Interviewer: The target is a HicA family addiction module toxin from unclassified Elusimicrobiota, possibly just one domain of it: MRITPVKTSKIKKLLERHGWVKDRQNGSHIAYIKDNEPRPIIVIDESETDKWLVKQIMGRLNLSKHHFYQEIRKL

The starting design is an 80-residue minibinder: QIIDLKVDADDEDEIIEAASSKVAKSFIKESNKTKLNFKVTLKSGKTAKIKGERFDKDIVAFSLKFPNGKKVTGSIFLNQ

Predicted starting complex, target first:
Amino acid sequence: MRITPVKTSKIKKLLERHGWVKDRQNGSHIAYIKDNEPRPIIVIDESETDKWLVKQIMGRLNLSKHHFYQEIRKL
Amino acid sequence: QIIDLKVDADDEDEIIEAASSKVAKSFIKESNKTKLNFKVTLKSGKTAKIKGERFDKDIVAFSLKFPNGKKVTGSIFLNQ
């Protein structure tokens, strides 16, 4: 299964479901934060999140490709 | 302020990996700069462009535009 772009609205919902909350925005870059996580997750405020950022987010959430897309499909 | 980089790769994933590493080094070296632009010469001789902007002291947001116009975006953690 290849990593493919995902609608950014689904990325935002996924992050929220995993306890991440929008903290601040600088231009098109949105920082999501979570308690006891010292590094934010950065989302680009575009209609789609490209595969490179998807891969970074997948890793930050500790999700396999299968589980990640399984969750995305439900959003 | 355009920084010239060379990346000995033609594959997109290899280009992204190598370029992001060099961009990170540039932002570590230029610790007081918030924006840096890069002209990247690929193995093919073609040019890609990177725009980087420090989002935080440890985080750089960047975009890479390939010679064919394809664009990728992401973030780099400077690990300090």
């Amino acid at each position: 299964m290849r990593i493919t772009p995902v609608k950014t609205s689904k990325i935002k919902k996924l992050l929220e479901r995993h306890g991440w909350v929008k903290d601040r925005q600088n231009g098109s870059h949105i920082a999501y934060i979570k308690d006891n996580e010292p590094r934010p997750i950065i989302v680009i405020d575009e209609s789609e999140t490209d595969k490179w950022l998807v891969k970074q987010i997948m890793g930050r959430l500790n999700l396999s490709k299968h589980h990640f897309y399984q969750e995305i499909r439900k959003l | 302020q355009i920084i010239d980089l060379k990346v000995d790769a033609d594959d997109e994933d290899e280009i992204i990996e190598a370029a992001s590493s060099k961009v990170a080094k540039s932002f570590i070296k230029e610790s007081n700069k918030t924006k840096l632009n890069f002209k990247v010469t690929l193995k093919s001789g073609k040019t890609a462009k990177i725009k980087g902007e420090r989002f935080d002291k440890d985080i750089v947001a960047f975009s890479l535009k390939f010679p064919n116009g394809k664009k990728v975006t992401g973030s780099i953690f400077l690990n300090q």

How does it sit?

Designer: Mostly with its sheet against the target. On binder strand 3, F55 rests among the target's R24, N26, H29, A31 and I42, and D56 pairs with R24. Strands 4 and 5 continue across the target's I42, R39 and D50, while the binder's I16 and F62 touch W52 on a target helix. Every structure and outcome here is computed, with no laboratory measurement behind it.

Interviewer: With D13Y/A61L, would the binder hold the target more firmly?

Designer: No, less firmly, the prediction says. Binder D13, on helix 1, only grazes the target's K51, and A61, on strand 4, rests on its H29. Both replacements are bulkier, so crowding is possible, but the variant has no reliable pose to inspect. The starting design remains the parent, the best so far on which each edit is made.

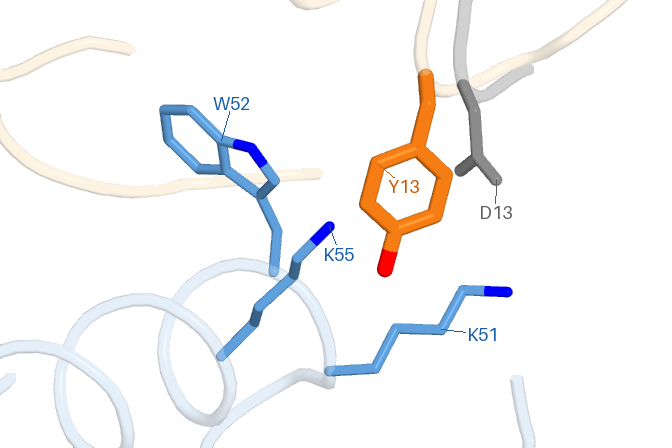
D13Y near the target's K51, W52 and K55, with the old side chain gray, the new one orange and target residues blue. Each close-up shows one of several predicted models, with close polar atoms joined by dashes; the discussion ignores those that don't recur across predictions.

Interviewer: What is the expected outcome of K70E/T73S?

Designer: Likely improved binding. On binder strand 5, K70 sits beside the target's K51, two positive charges together, and glutamate turns that into a salt bridge. S73 keeps threonine's backbone hydrogen bond to the target's D50, drops the other bond to it and touches I44. Binder F62 leaves W52, and S75 loses its bond to Q56. The charge reversal is a plausible cause, though not isolated. Both edits carry forward.

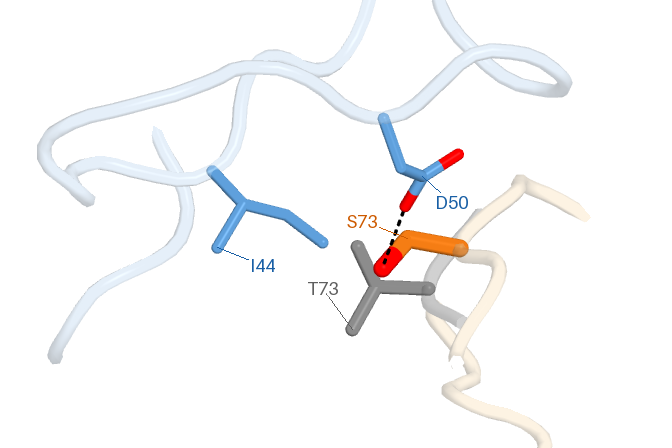
T73S beside the target's I44 and D50.

Interviewer: Does K71V hold on as well as the parent?

Designer: No, it is predicted to hold less well. Lysine and valine at this strand 5 position both just brush the target's D50, so the contacts don't explain it. The edit is dropped.

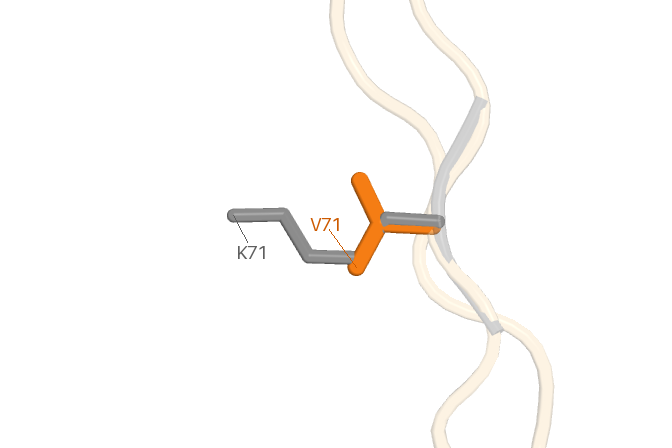
K71V, with no target residue close enough to be drawn.

Interviewer: What would you anticipate from F55V?

Designer: A decline in predicted binding. The binder's phenylalanine ring spans the target's R24, N26, H29, A31 and I42, whereas valine reaches only H29. Contacts gained with K51, W52 and Q56 apparently cannot replace that broad cover, so F55 stays.

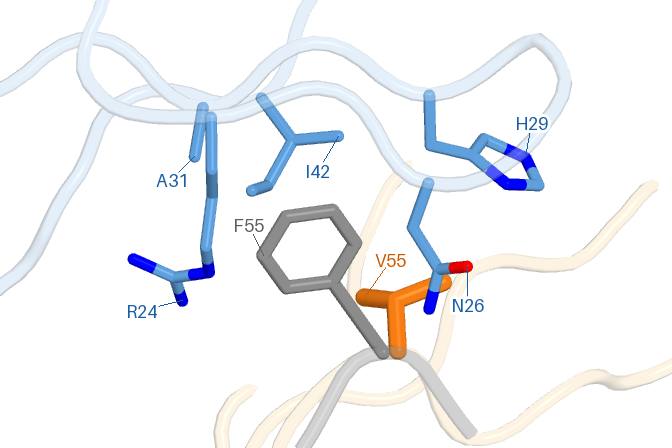
F55V against the target's R24, N26, H29, A31 and I42.

Interviewer: How does binding shift, if at all, with I16V/S73D?

Designer: Downward, in the model. Valine on binder helix 1 still touches the target's W52. Aspartate at 73 keeps serine's contacts but puts a negative charge near the target's E46 and D50. I suspect repulsion, although the shorter valine may contribute. Neither is kept.

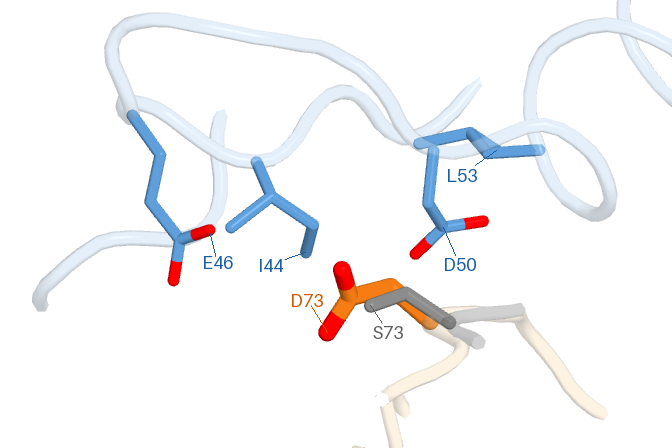
S73D among the target's I44, E46, D50 and L53.

Interviewer: Is S20E predicted to bind more strongly?

Designer: Yes, it appears to. Serine on binder helix 1 has no lasting contact, while the longer glutamate just reaches the target's W52. Such a light touch explains little, though an acid may suit this lysine-bearing target helix. E20 joins the parent.

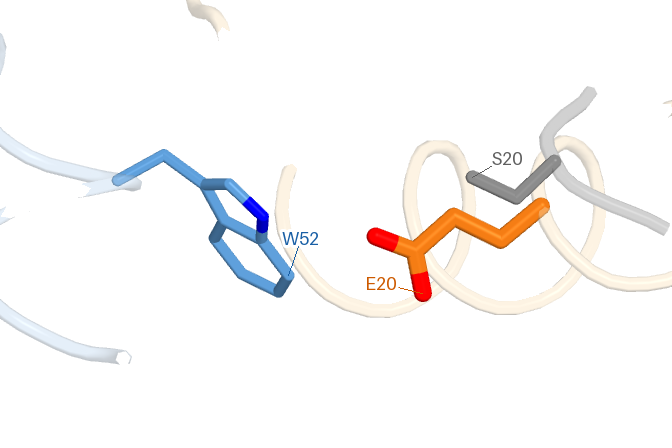
S20E next to the target's W52.

Interviewer: Would S75T/F77Y give a firmer hold?

Designer: Yes, a far firmer one, as modelled. On binder strand 5, T75 keeps serine's contact with the target's I42 and restores the backbone hydrogen bond to Q56. F77 lies against the target's R39 and P40; tyrosine stays on R39, and its hydroxyl allows hydrogen bonds to the P40 backbone and R60. Binder E20 also settles onto W52, and S73 bonds backbone to backbone with L53. The edits share the credit, and both carry forward.

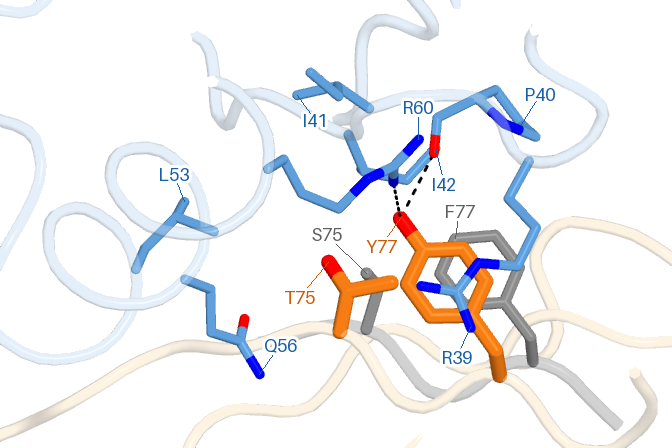
F77Y and S75T with the target's R39, P40, I41, I42, L53, Q56 and R60.

Interviewer: What outcome is expected for E12D/G74N?

Designer: Binding is likely much impaired. On binder helix 1, the shorter aspartate loses E12's salt bridge to the target's K51. On strand 5, G74 skims the target's W52, L53 and Q56. Asparagine bonds to Q56, but binder E20 loses its hold on W52, including a hydrogen bond, and its own bond to Q56. A side chain at 74 may intrude there, though either edit could be responsible. The parent stands.

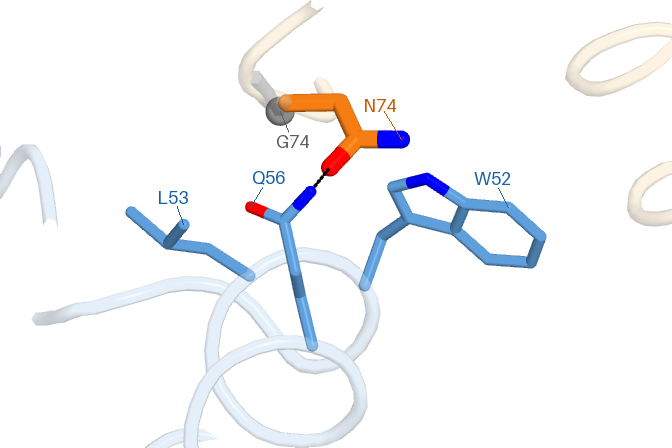
G74N facing the target's W52, L53 and Q56.

Interviewer: Does N79D hold on as well as before?

Designer: Yes, about as well, by prediction. This binder loop residue goes from no lasting contact to a salt bridge with the target's R39. An ion pair on a loop may gain little over contact with water. It is not adopted.

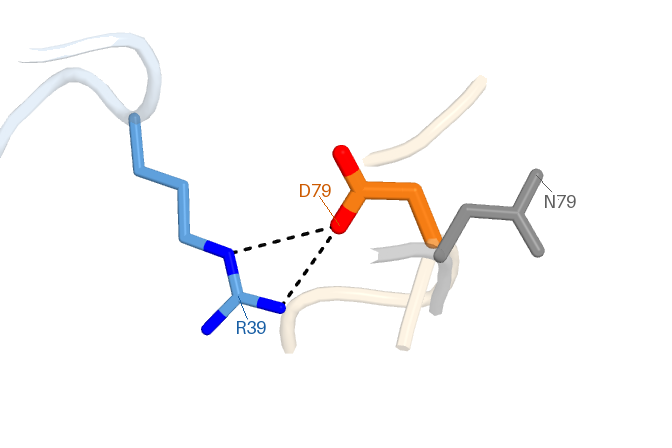
N79D near the target's R39.

Interviewer: What do you anticipate for E20A/E70D?

Designer: A steep decline in predicted binding. Alanine gives up binder E20's hydrogen bonds to the target's W52 and Q56, along with its packing on W52. Aspartate at 70 keeps the charge but loses the bridge to K51, presumably for lack of reach. Binder F62 replaces D13 against W52. Both glutamates stay.

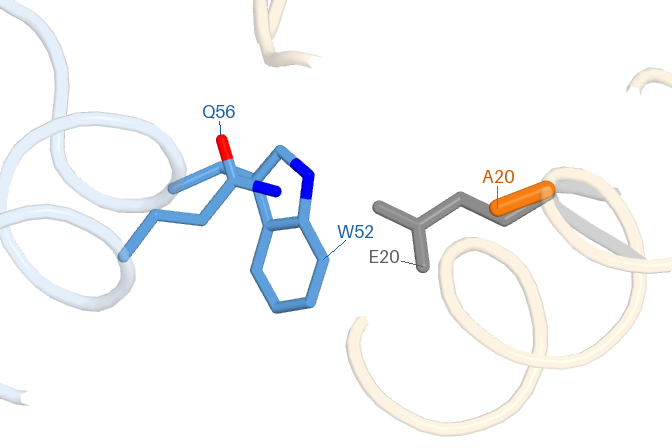
E20A beside the target's W52 and Q56.

Interviewer: Which way does binding move with I59T/A61V?

Designer: Upward, in the prediction. On binder strand 4, threonine gives up isoleucine's contact with the target's P40 but keeps I42. Valine extends alanine's contact with H29 to I42 and I44, plausibly filling a hydrophobic gap. Binder E53 also meets H29, and N79 gains a backbone bond to R39. Both edits enter the parent, their separate effects unknown.

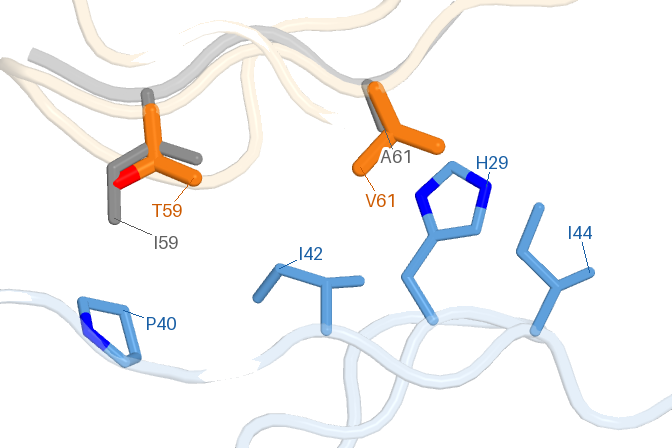
A61V and I59T against the target's H29, P40, I42 and I44.

Interviewer: Is K71I/S73T predicted to bind more strongly?

Designer: No, it appears comparable. Isoleucine, like lysine, hardly meets the target's D50. Threonine keeps the hydroxyl and the same hydrogen bonds to D50 and L53 that serine makes in this parent. Binder V61 slips off I44 and T75 off I42, at no evident net cost. The parent is unchanged.

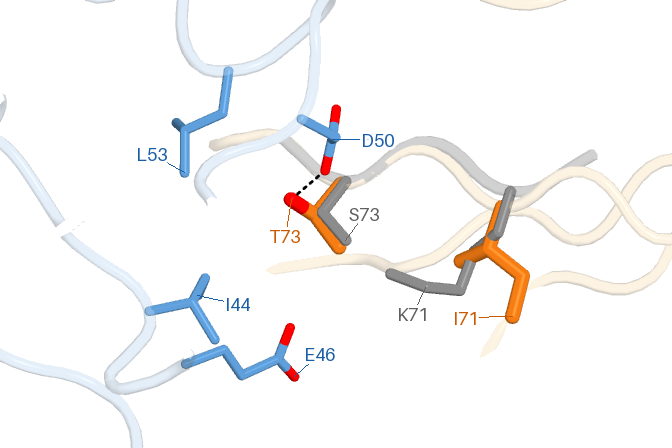
S73T and K71I near the target's I44, E46, D50 and L53.

Interviewer: Would I16D/E70S make the hold firmer?

Designer: No, the computed hold is far weaker. Aspartate scarcely meets the target's W52, where isoleucine offers a hydrophobic surface, and binder E17 and E20 come off that ring too. Serine loses position 70's bridge to K51. New salt bridges, from binder D13 to K51 and K71 to E46, evidently don't compensate. Both edits are dropped.

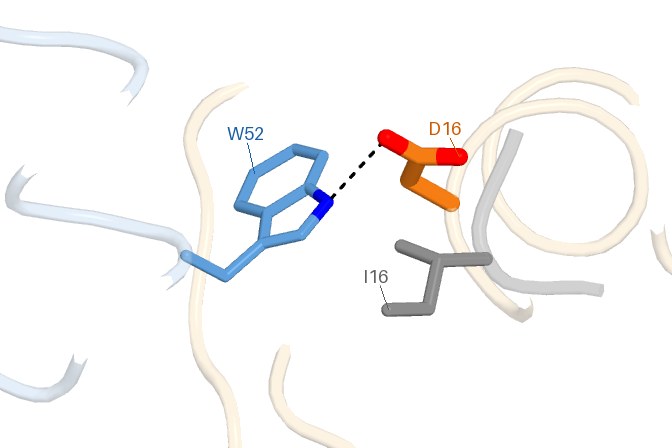
I16D next to the target's W52.

Interviewer: What is the expected result of F55Y/Q80R?

Designer: Likely impaired binding. Tyrosine keeps the ring's contacts and adds a hydrogen bond to the target's R24. At the binder's end, position 80 goes from grazing the target's R39 to a backbone bond with it, though arginine brings a like charge. Meanwhile binder E20 loses W52 and Q56, which may outweigh the additions. Neither edit is kept.

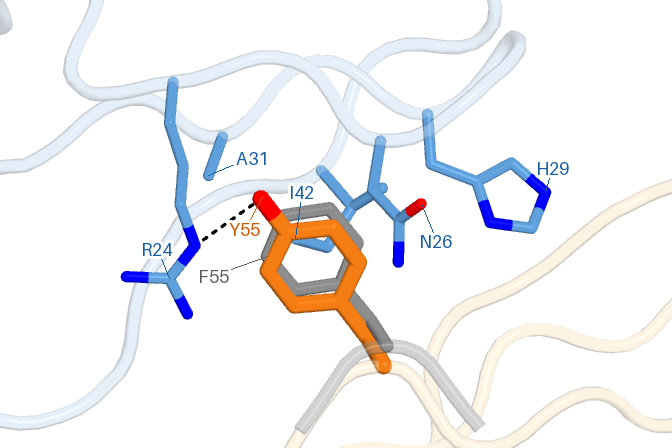
F55Y among the target's R24, N26, H29, A31 and I42.

Interviewer: Does I16F/E20V hold on as well as the parent?

Designer: No, it is predicted to hold much less well. Phenylalanine still lies against the target's W52, but valine is short and nonpolar and makes none of E20's contacts with W52 and Q56. Binder E17 also leaves W52, and N79 loses its bond to R39. Losing E20 is a likely factor, though the larger ring may also disturb the helix's fit. The parent stays.

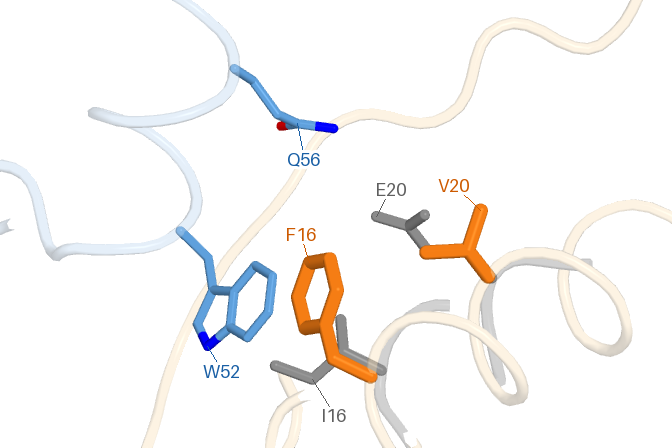
E20V and I16F by the target's W52 and Q56.

Interviewer: What would you anticipate from E20D?

Designer: A decline in modelled binding. The charge is the same, but with one carbon fewer the side chain loses the target's W52 and Q56, and a new bridge from binder K71 to E46 doesn't make up for it. As a lone edit, it suggests that length matters here. E20 is retained.

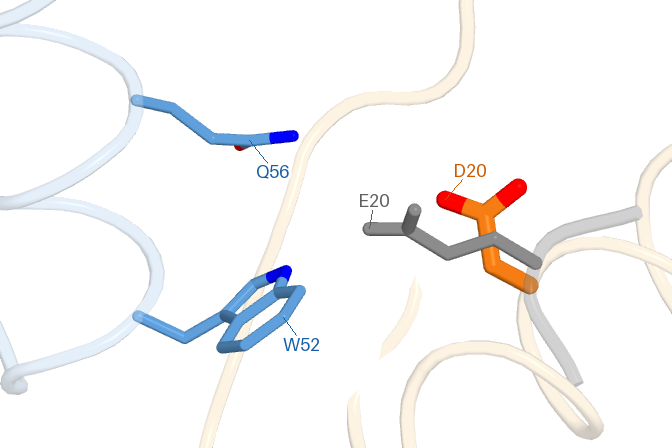
E20D with the target's W52 and Q56.

Interviewer: Does binding shift with V72E?

Designer: Not appreciably, in the prediction. On binder strand 5, valine rests on the target's K51 and W52. Glutamate keeps that, bonds to their backbone and bridges to K51, but sits near the negative D50. Binder E12 and E70 both lose their bridges to K51, so the acids seem to compete for one lysine. V72 remains.

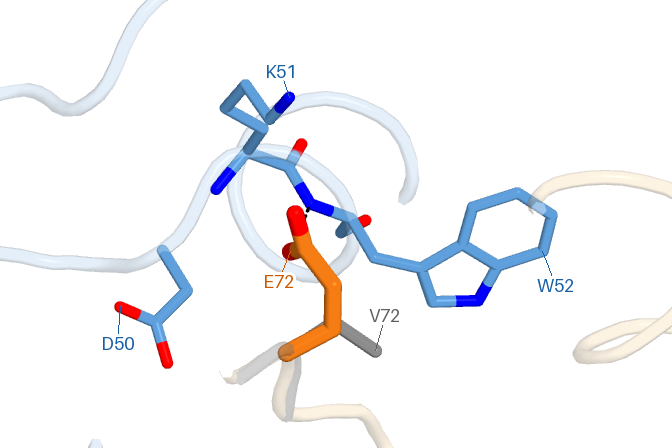
V72E beside the target's D50, K51 and W52.

Interviewer: Is E17I/F62V predicted to bind more strongly?

Designer: No, it appears to bind more weakly. Isoleucine on binder helix 1 loses E17's contact with the target's W52. Valine on strand 4 meets that ring more fully than F62 does, but binder D13 comes away and E20 loses both hydrogen bonds. The helix's arrangement around W52 seems to be disturbed, and both edits are dropped.

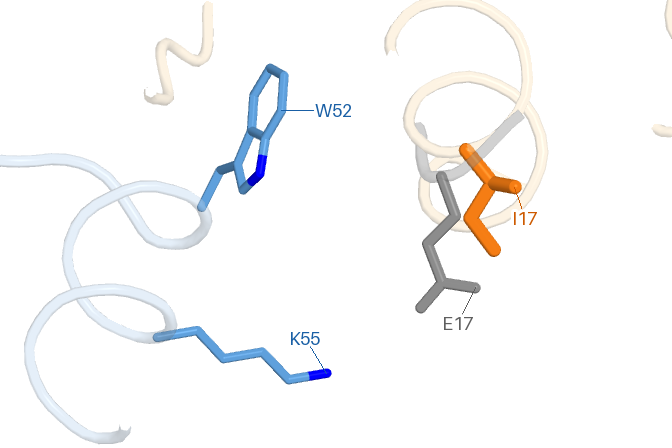
E17I near the target's W52 and K55.

Interviewer: Which design is best overall?

Designer: The one carrying S20E/I59T/A61V/K70E/T73S/S75T/F77Y. It is predicted to bind far better than the start, with a confidently modelled interface.

Its sequence is: QIIDLKVDADDEDEIIEAAESKVAKSFIKESNKTKLNFKVTLKSGKTAKIKGERFDKDTVVFSLKFPNGEKVSGTIYLNQ

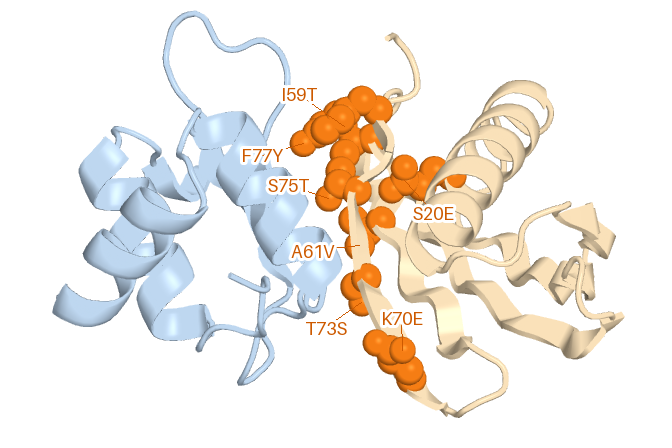
The whole final complex, with the target pale blue, the binder pale orange and side chains that differ from the start as orange spheres.

Interviewer: What does this target want from a binder?

Designer: The predictions favor surrounding the target's W52 with binder helix 1: a hydrophobic I16, flanked by D13 and E17, and a glutamate at 20, long enough to bond to W52 and Q56. The target's K51 suits glutamates at binder positions 12 and 70.

Over the target's sheet, they favor phenylalanine at binder position 55, with D56 paired to R24, and compact T59 and V61 against I42. Along strand 5, they favor serine or threonine at 73 for the target's D50, threonine at 75 for I42 and Q56, and tyrosine at 77 for R39, P40 and R60, although several of these are supported only as pairs.

They argue against shortening those glutamates, shrinking F55 or swapping K71 for valine, and, less certainly, against an acid at 16 or 73 or a side chain at 74. Extra salt bridges alone bring no assured gain, and new contacts that come with the loss of E20's hold accompany weaker predicted binding.